# Substitutions in a nanobody against a Haemonchus SCP domain-containing protein

The target is an SCP domain-containing protein from Haemonchus: MLLIFTVISCFLLNVASYETLNGQAKSAFKELSVILNRKIDWSDELEKRALEYLQSPGSVKADVIIKGKKTFPKDDSSPLGVKTWNTFKDRFKKNEKKVRNLPEGSKYGCNLIFKTTAKNQILNGVCLYYKKK

The starting nanobody, numbered sequentially along its chain: QLQLQESGPGLVKPSETLSLTCTVSGGSVLGKFELWGWIRQPPGKGLEWIGHIFYRGNTSYEPSLENRVTISVDTSKNQFSLKLSSVTAADTAVYYCARVTFGGPIDHRGQGTLVTVSS

The predicted pose of the binder on its target:
């Protein structure tokens, strides 16, 4: 009984932290994706699956997977959207052909985990693309 | 060689609008994968992000400044600008325009311009 309540309480705190992607980060991901393909739409379901991927990479499959990880100095004051852009800009460029070739009606979603340590800030993120059909 | 130069008044009265322009040379303000933005450093403090503008014209602002700040682009002059309304002494700072790219806040920025808010 007590262990169930403890796990539920901890899970609820983590769910609130993990299920809602920061708005500036979401905007950065969407701006990067739209540069490559204007005919596909963000999916809130794939946003959630992207977080699942970050927690357990073998748990999710997708037609295109764009991963990014970057470390920043602890005193880097740039907002999360800027950090997201700088982490993913070159990864999106590298995947331009794959994303550009996705048919209209394809879906995508992204997520990230951002951690601050004693010395560093660490951004680890992923975008998942699902081809229509 | 990419160069950025801030311009605008160095003294602004309280309650008025701070207005700065960044002239970009050696590159284009229209770069698809480039972010352009403004940062400032108040006396004795660290760098503070004001906001940035994406290729398609969408903006993202520091939440505490959001209702007072506008960043815009003039593609014909290869410039982007900052307007910060209703200024107070707390807005006194060195203001920098920057290309927000790989490498963080000191990658490519202007020399900075001091703006003092004073009667």
């Amino acid at each position: 009984m007590l262990l169930i309540f403890t796990v539920i309480s901890c899970f609820l705190l983590n769910v609130a932290s993990y299920e809602t992607l920061n708005g500036q980060a979401k905007s950065a991901f969407k701006e990067l994706s739209v540069i490559l393909n204007r005919k596909i739409d963000w999916s809130d379901e794939l946003e959630k699956r992207a977080l699942e991927y970050l927690q357990s990479p073998g748990s999710v499959k997708a037609d295109v997977i764009i991963k990014g990880k970057k470390t920043f100095p602890k005193d880097d004051s740039s907002p999360l959207g800027v950090k997201t852009w700088n982490t993913f800009k070159d990864r999106f460029k590298k995947n331009e052909k794959k994303v550009r070739n996705l048919p209209e009606g394809s879906k995508y979603g992204c997520n990230l985990i951002f951690k601050t340590t004693a010395k560093n800030q660490i951004l680890n993120g992923v975008c998942l693309y699902y081809k229509k059909k | 060689q990419l160069q950025l130069q801030e311009s605008g008044p160095g003294l602004v009265k309280p309650s008025e609008t701070l207005s700065l322009t960044c002239t970009v040379s050696g590159g284009s303000v229209l770069g698809k994968f480039e972010l352009w933005g403004w940062i400032r450093q108040p006396p004795g403090k660290g760098l503070e992000w004001i906001g940035h503008i994406f290729y398609r014209g969408n903006t993202s602002y520091e939440p505490s400044l959001e209702n007072r700040v506008t960043i815009s682009v003039d593609t014909s002059k290869n410039q982007f600008s900052l307007k910060l309304s209703s200024v107070t002494a707390a807005d006194t700072a060195v203001y920098y325009c920057a290309r927000v790219t790989f490498g963080g806040p000191i990658d490519h920025r202007g020399q900075g311009t001091l703006v003092t808010v004073s009667s």

All structures and binding outcomes here are predictions from a modelled interface, not measurements.

## N58R

Would N58R be expected to make this binder worse or better at binding the target? Worse. In the binder's CDR2, N58 hydrogen-bonds to target E31. Arginine could in principle pair with that glutamate, but it only rests against it, and binder W49 loses its hydrogen bond to the backbone of target S77. The short amide probably fits better.

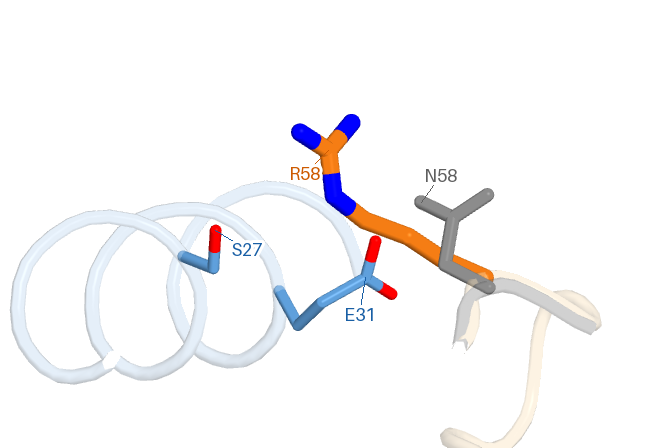
N58R beside target S27 and E31, with the old side chain gray, the new one orange and target residues blue. These views use one predicted model apiece and draw its polar contacts as dashes; a bond that most other predictions lack is treated as absent in the text.

## F54V

Is F54V predicted to impair binding? Yes, severely. The ring of F54 in CDR2 lies against target S27, A28, E31 and W85, and with valine no reliable binding mode emerges. A small, branched side chain probably cannot span this helical surface.

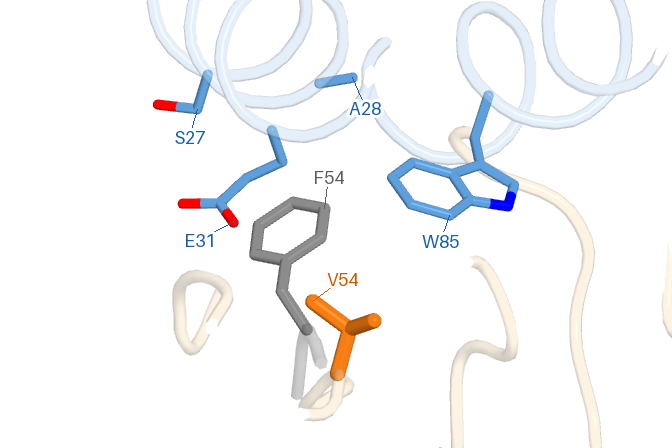
F54V laid onto the earlier pose, with target S27, A28, E31 and W85.

## E34R/F102Y

Does E34R/F102Y reduce the binder's predicted affinity? Yes, it does. Binder position 34 in CDR1 only grazes target W85 with either side chain. In CDR3, F102 contacts target K70 and makes a backbone hydrogen bond to target N86, whereas tyrosine merely brushes N86. Binder F33 also loses its backbone hydrogen bond to target W85. These losses may explain the decline, but neither substitution can be blamed alone.

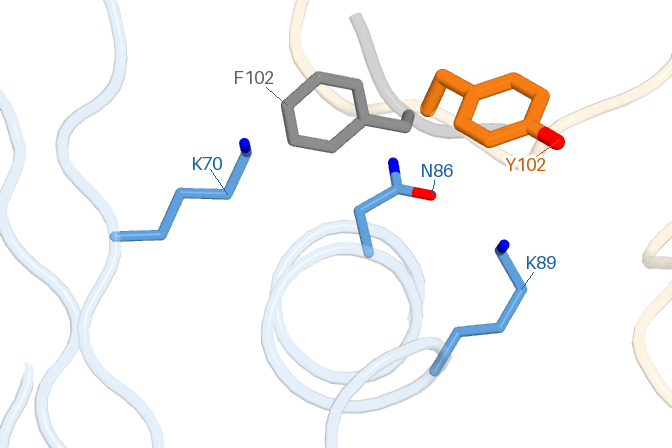
F102Y with target K70, N86 and K89.

## L35W

Does L35W tend to improve or spoil modelled binding? It tends to spoil it. L35 in CDR1 sits against target W85. Tryptophan also reaches target E31, but the binder shifts. Although binder K32 gains a salt bridge to target E96, it nears the like charge of target R100, and the hydrogen bonds from binder F33 and W49 disappear. The extra bulk seems to displace the interface.

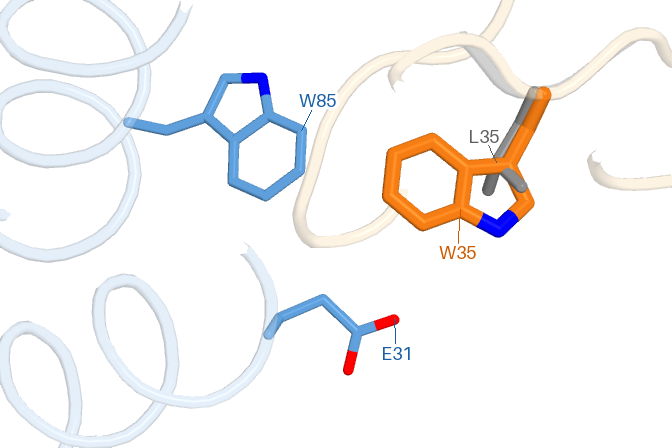
L35W with target E31 and W85, the old binder laid onto the new pose.

## F33I

What is the predicted binding consequence of F33I? Decline, and a steep one. F33 in CDR1 nestles among target L32, I35, K89 and K93. Isoleucine is also hydrophobic, yet gives no dependable complex, suggesting that these aliphatic side chains and lysine stems favor a broad, flat ring.

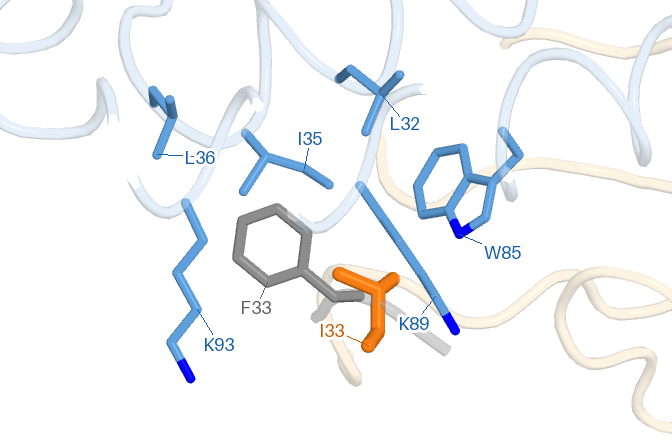
F33I with target L32, I35, L36, W85, K89 and K93.

## V100I

Would V100I make predicted binding worse or better? Neither, to any clear degree. Valine and isoleucine at this CDR3 position both touch target V82, so the added carbon appears tolerated but finds no new partner. The starting design remains the template, the best design so far on which each variant is built.

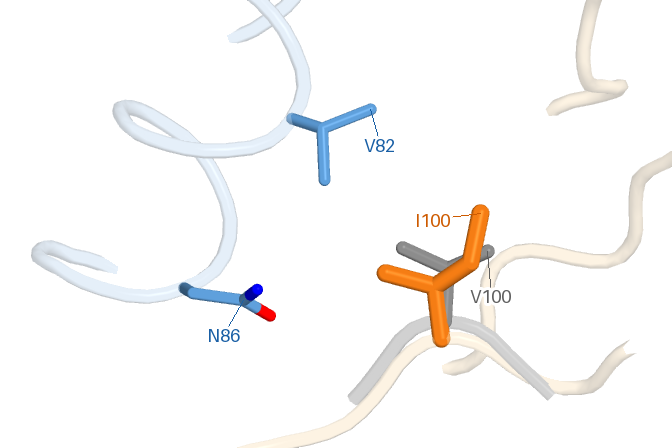
V100I with target V82 and N86.

## R56K

Does R56K impair computed binding? Yes, greatly. R56 in CDR2 forms a salt bridge with target E31 and leans on target V34, close to the positive charge of target R38. Lysine keeps the charge but yields no credible pose. Charge alone is apparently insufficient, and hydrogen-bond geometry may matter.

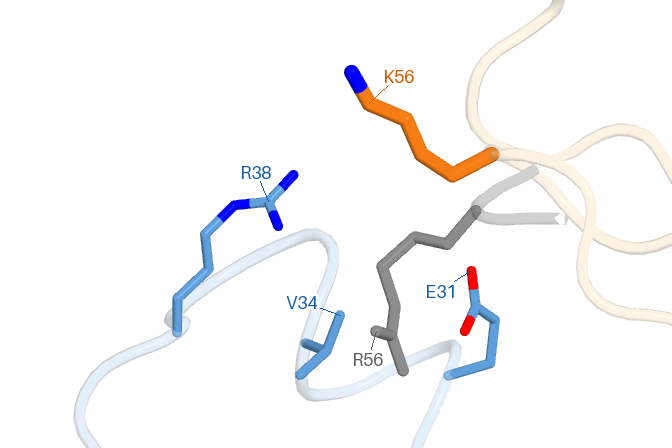
R56K with target E31, V34 and R38.

## F33L/T101L

Does F33L/T101L lower the expected affinity? Yes, sharply. In the template, F33 fills the patch around target L32 and I35, while T101 in CDR3 only skims target N86 and K89. The variant cannot be placed with confidence. Losing the ring is a plausible cause, given F33I, though T101L may contribute.

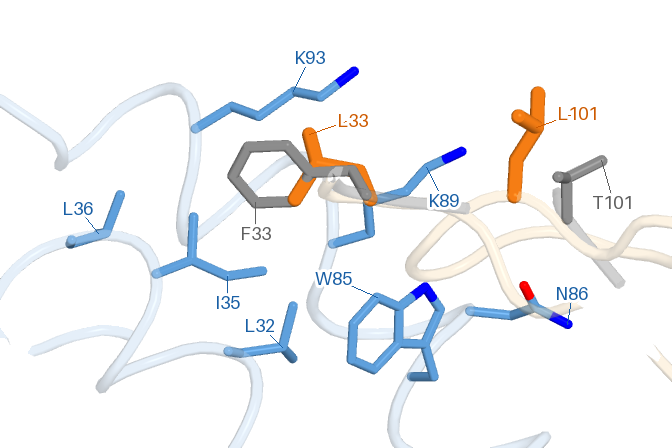
F33L/T101L laid onto the earlier pose, with target L32, I35, L36, W85, N86, K89 and K93.

## L35Y

Is L35Y predicted to improve binding or spoil it? To spoil it. Tyrosine keeps leucine's contact with target W85 and adds a hydrogen bond to target E31. As with tryptophan, however, the binder moves, its K32 approaches target E96 and R100, and its F33 and W49 lose their hydrogen bonds. Both aromatics appear too large here.

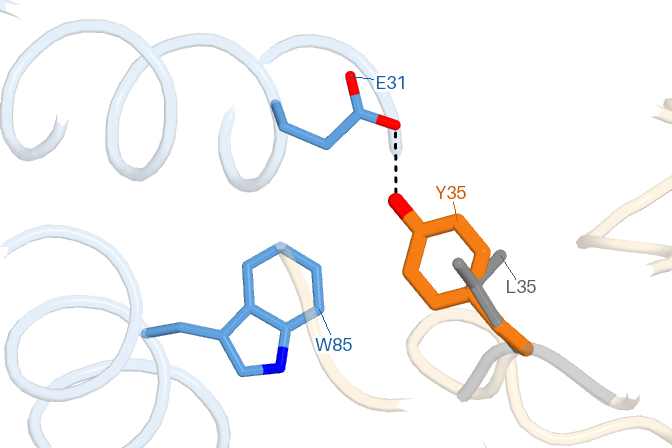
L35Y with target E31 and W85, the old binder laid onto the new pose.

## F33V/R56Q

What word describes the modelled effect of F33V/R56Q on binding? Decline, by a wide margin. Valine removes the ring lying on target L32 and I35, and glutamine removes the charge paired with target E31. No trustworthy complex results, and the two effects cannot be separated.

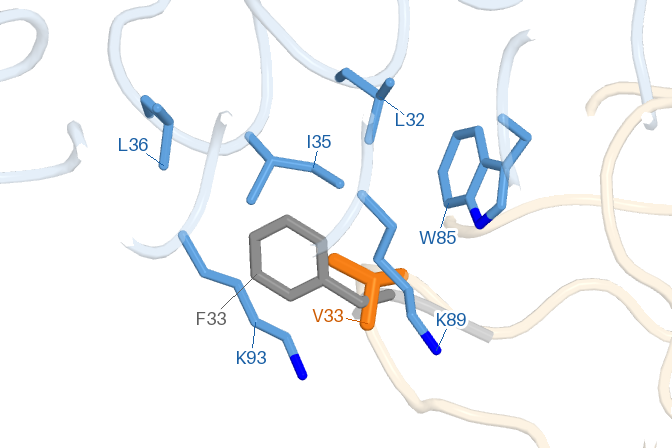
F33V laid onto the earlier pose, with target L32, I35, L36, W85, K89 and K93.

## F54Y

Would F54Y be expected to make binding worse or better? Better. Tyrosine keeps the ring against target A28, E31 and W85, while the contact with target S27 drops away. Together with F54V, this suggests that an aromatic ring suits the site. The hydroxyl makes no evident hydrogen bond, so these contacts do not explain the gain. This variant becomes the template.

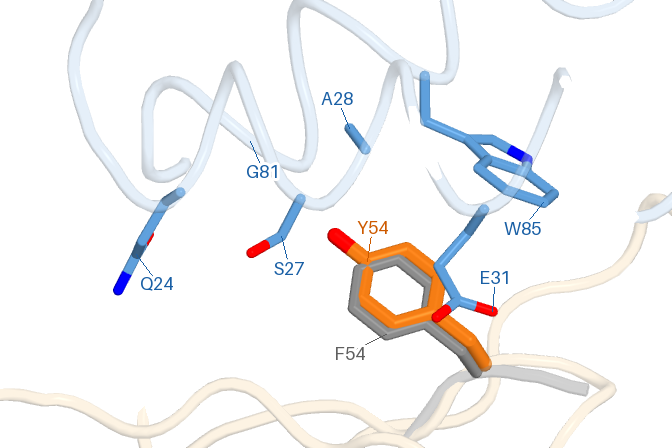
F54Y with target Q24, S27, A28, E31, G81 and W85.

## Y54W/G103Y

Does Y54W/G103Y impair predicted binding? Yes, drastically. The template's Y54 covers target A28, E31 and W85, while G103 in CDR3 has no lasting target contact. The variant finds no convincing pose. Tryptophan may crowd the site, or the loop may need glycine's flexibility, but the pair leaves this unresolved.

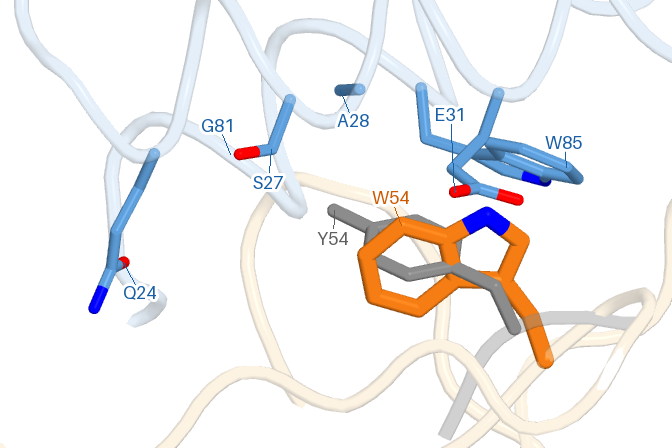
Y54W laid onto the earlier pose, with target Q24, S27, A28, E31, G81 and W85.

## F33E/H52M

Does F33E/H52M reduce computed affinity? Yes, by a great deal. In the template, F33 meets target L32, I35 and K93, and H52 in CDR2 touches target V82. The variant has no reliable placement. Burying a carboxylate among hydrophobic side chains is probably costly despite the nearby lysines, although the share due to H52M is unknown.

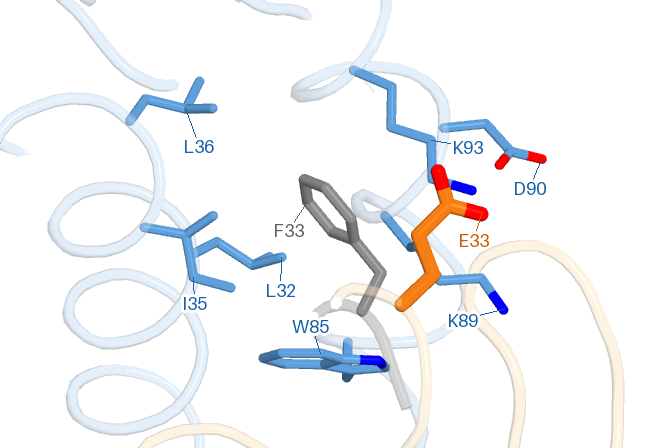
F33E laid onto the earlier pose, with target L32, I35, L36, W85, K89, D90 and K93.

## S60D/T101D

Does S60D/T101D tend to improve or spoil predicted binding? It tends to improve it. In CDR2, S60 hydrogen-bonds to target Q24, whereas aspartate simply rests against it. The template's T101 makes a backbone hydrogen bond to target N86, whereas D101 only grazes target N86 and K89. Binder R56 also no longer lies near target R38.

Less repulsion, or negative charge near target K89, might help, but the direct contacts do not account for the gain, and neither substitution is tested alone. Both join F54Y in the template.

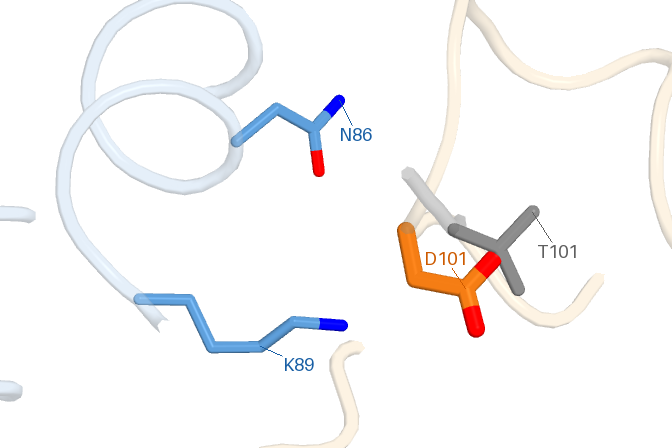
T101D with target N86 and K89.

## R56T

What does R56T do to modelled binding? Improvement. Arginine's salt bridge to target E31 and contact with target V34 give way to a threonine that hydrogen-bonds to E31 and sits against it. Binder W49 loses its contact with target V82. A well-placed polar group may matter more than positive charge, which would fit R56K, although that variant comes from an earlier template. R56T is carried forward.

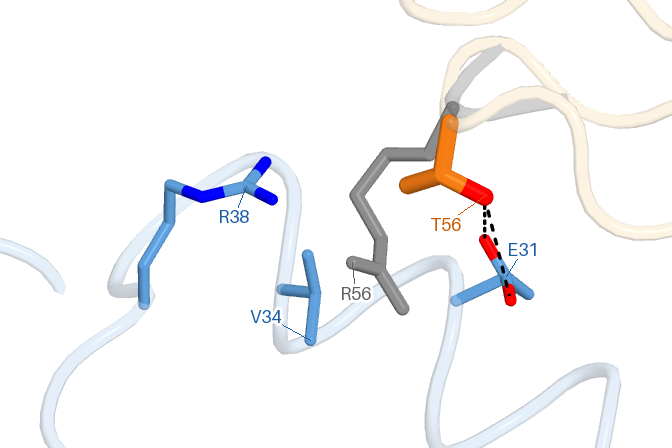
R56T with target E31, V34 and R38.

## The design with F54Y/R56T/S60D/T101D

The best design overall has a confidently modelled interface and is predicted to bind far better than the start: QLQLQESGPGLVKPSETLSLTCTVSGGSVLGKFELWGWIRQPPGKGLEWIGHIYYTGNTDYEPSLENRVTISVDTSKNQFSLKLSSVTAADTAVYYCARVDFGGPIDHRGQGTLVTVSS

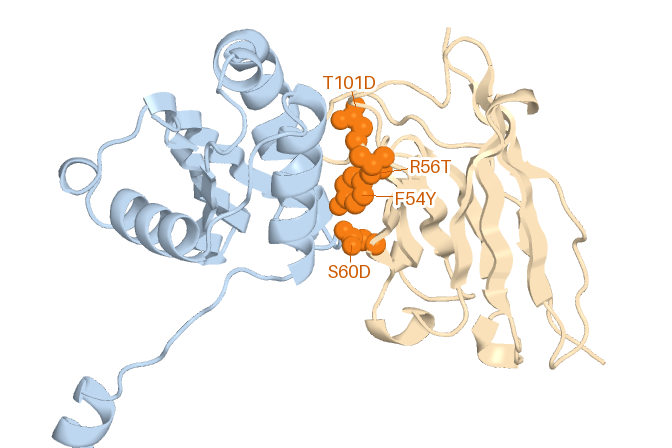
The whole final complex, with the target pale blue, the binder pale orange and the side chains that differ from the start as orange spheres.

## What this target wants from a binder

The predictions favor aromatic anchors on the target's helices: phenylalanine at binder position 33, against target L32, I35, K89 and K93, and tyrosine at 54, against target A28, E31 and W85. Around target E31, they favor short, neutral hydrogen-bonding side chains, the binder's T56 and N58. Aspartates at binder positions 60 and 101 are favored as a pair.

Modest aliphatic side chains support these anchors, with leucine at binder position 35 on target W85 and valine or isoleucine at 100 on target V82. In the final model, binder W49 touches target Q24 and P79, binder Y61 makes a backbone hydrogen bond to Q24, and binder F102 lies on target S78 and V82.

The predictions argue against removing the binder's rings at 33 or 54, placing a bulky aromatic at 35, or using lysine at 56 or arginine at 58 simply because a target glutamate lies nearby.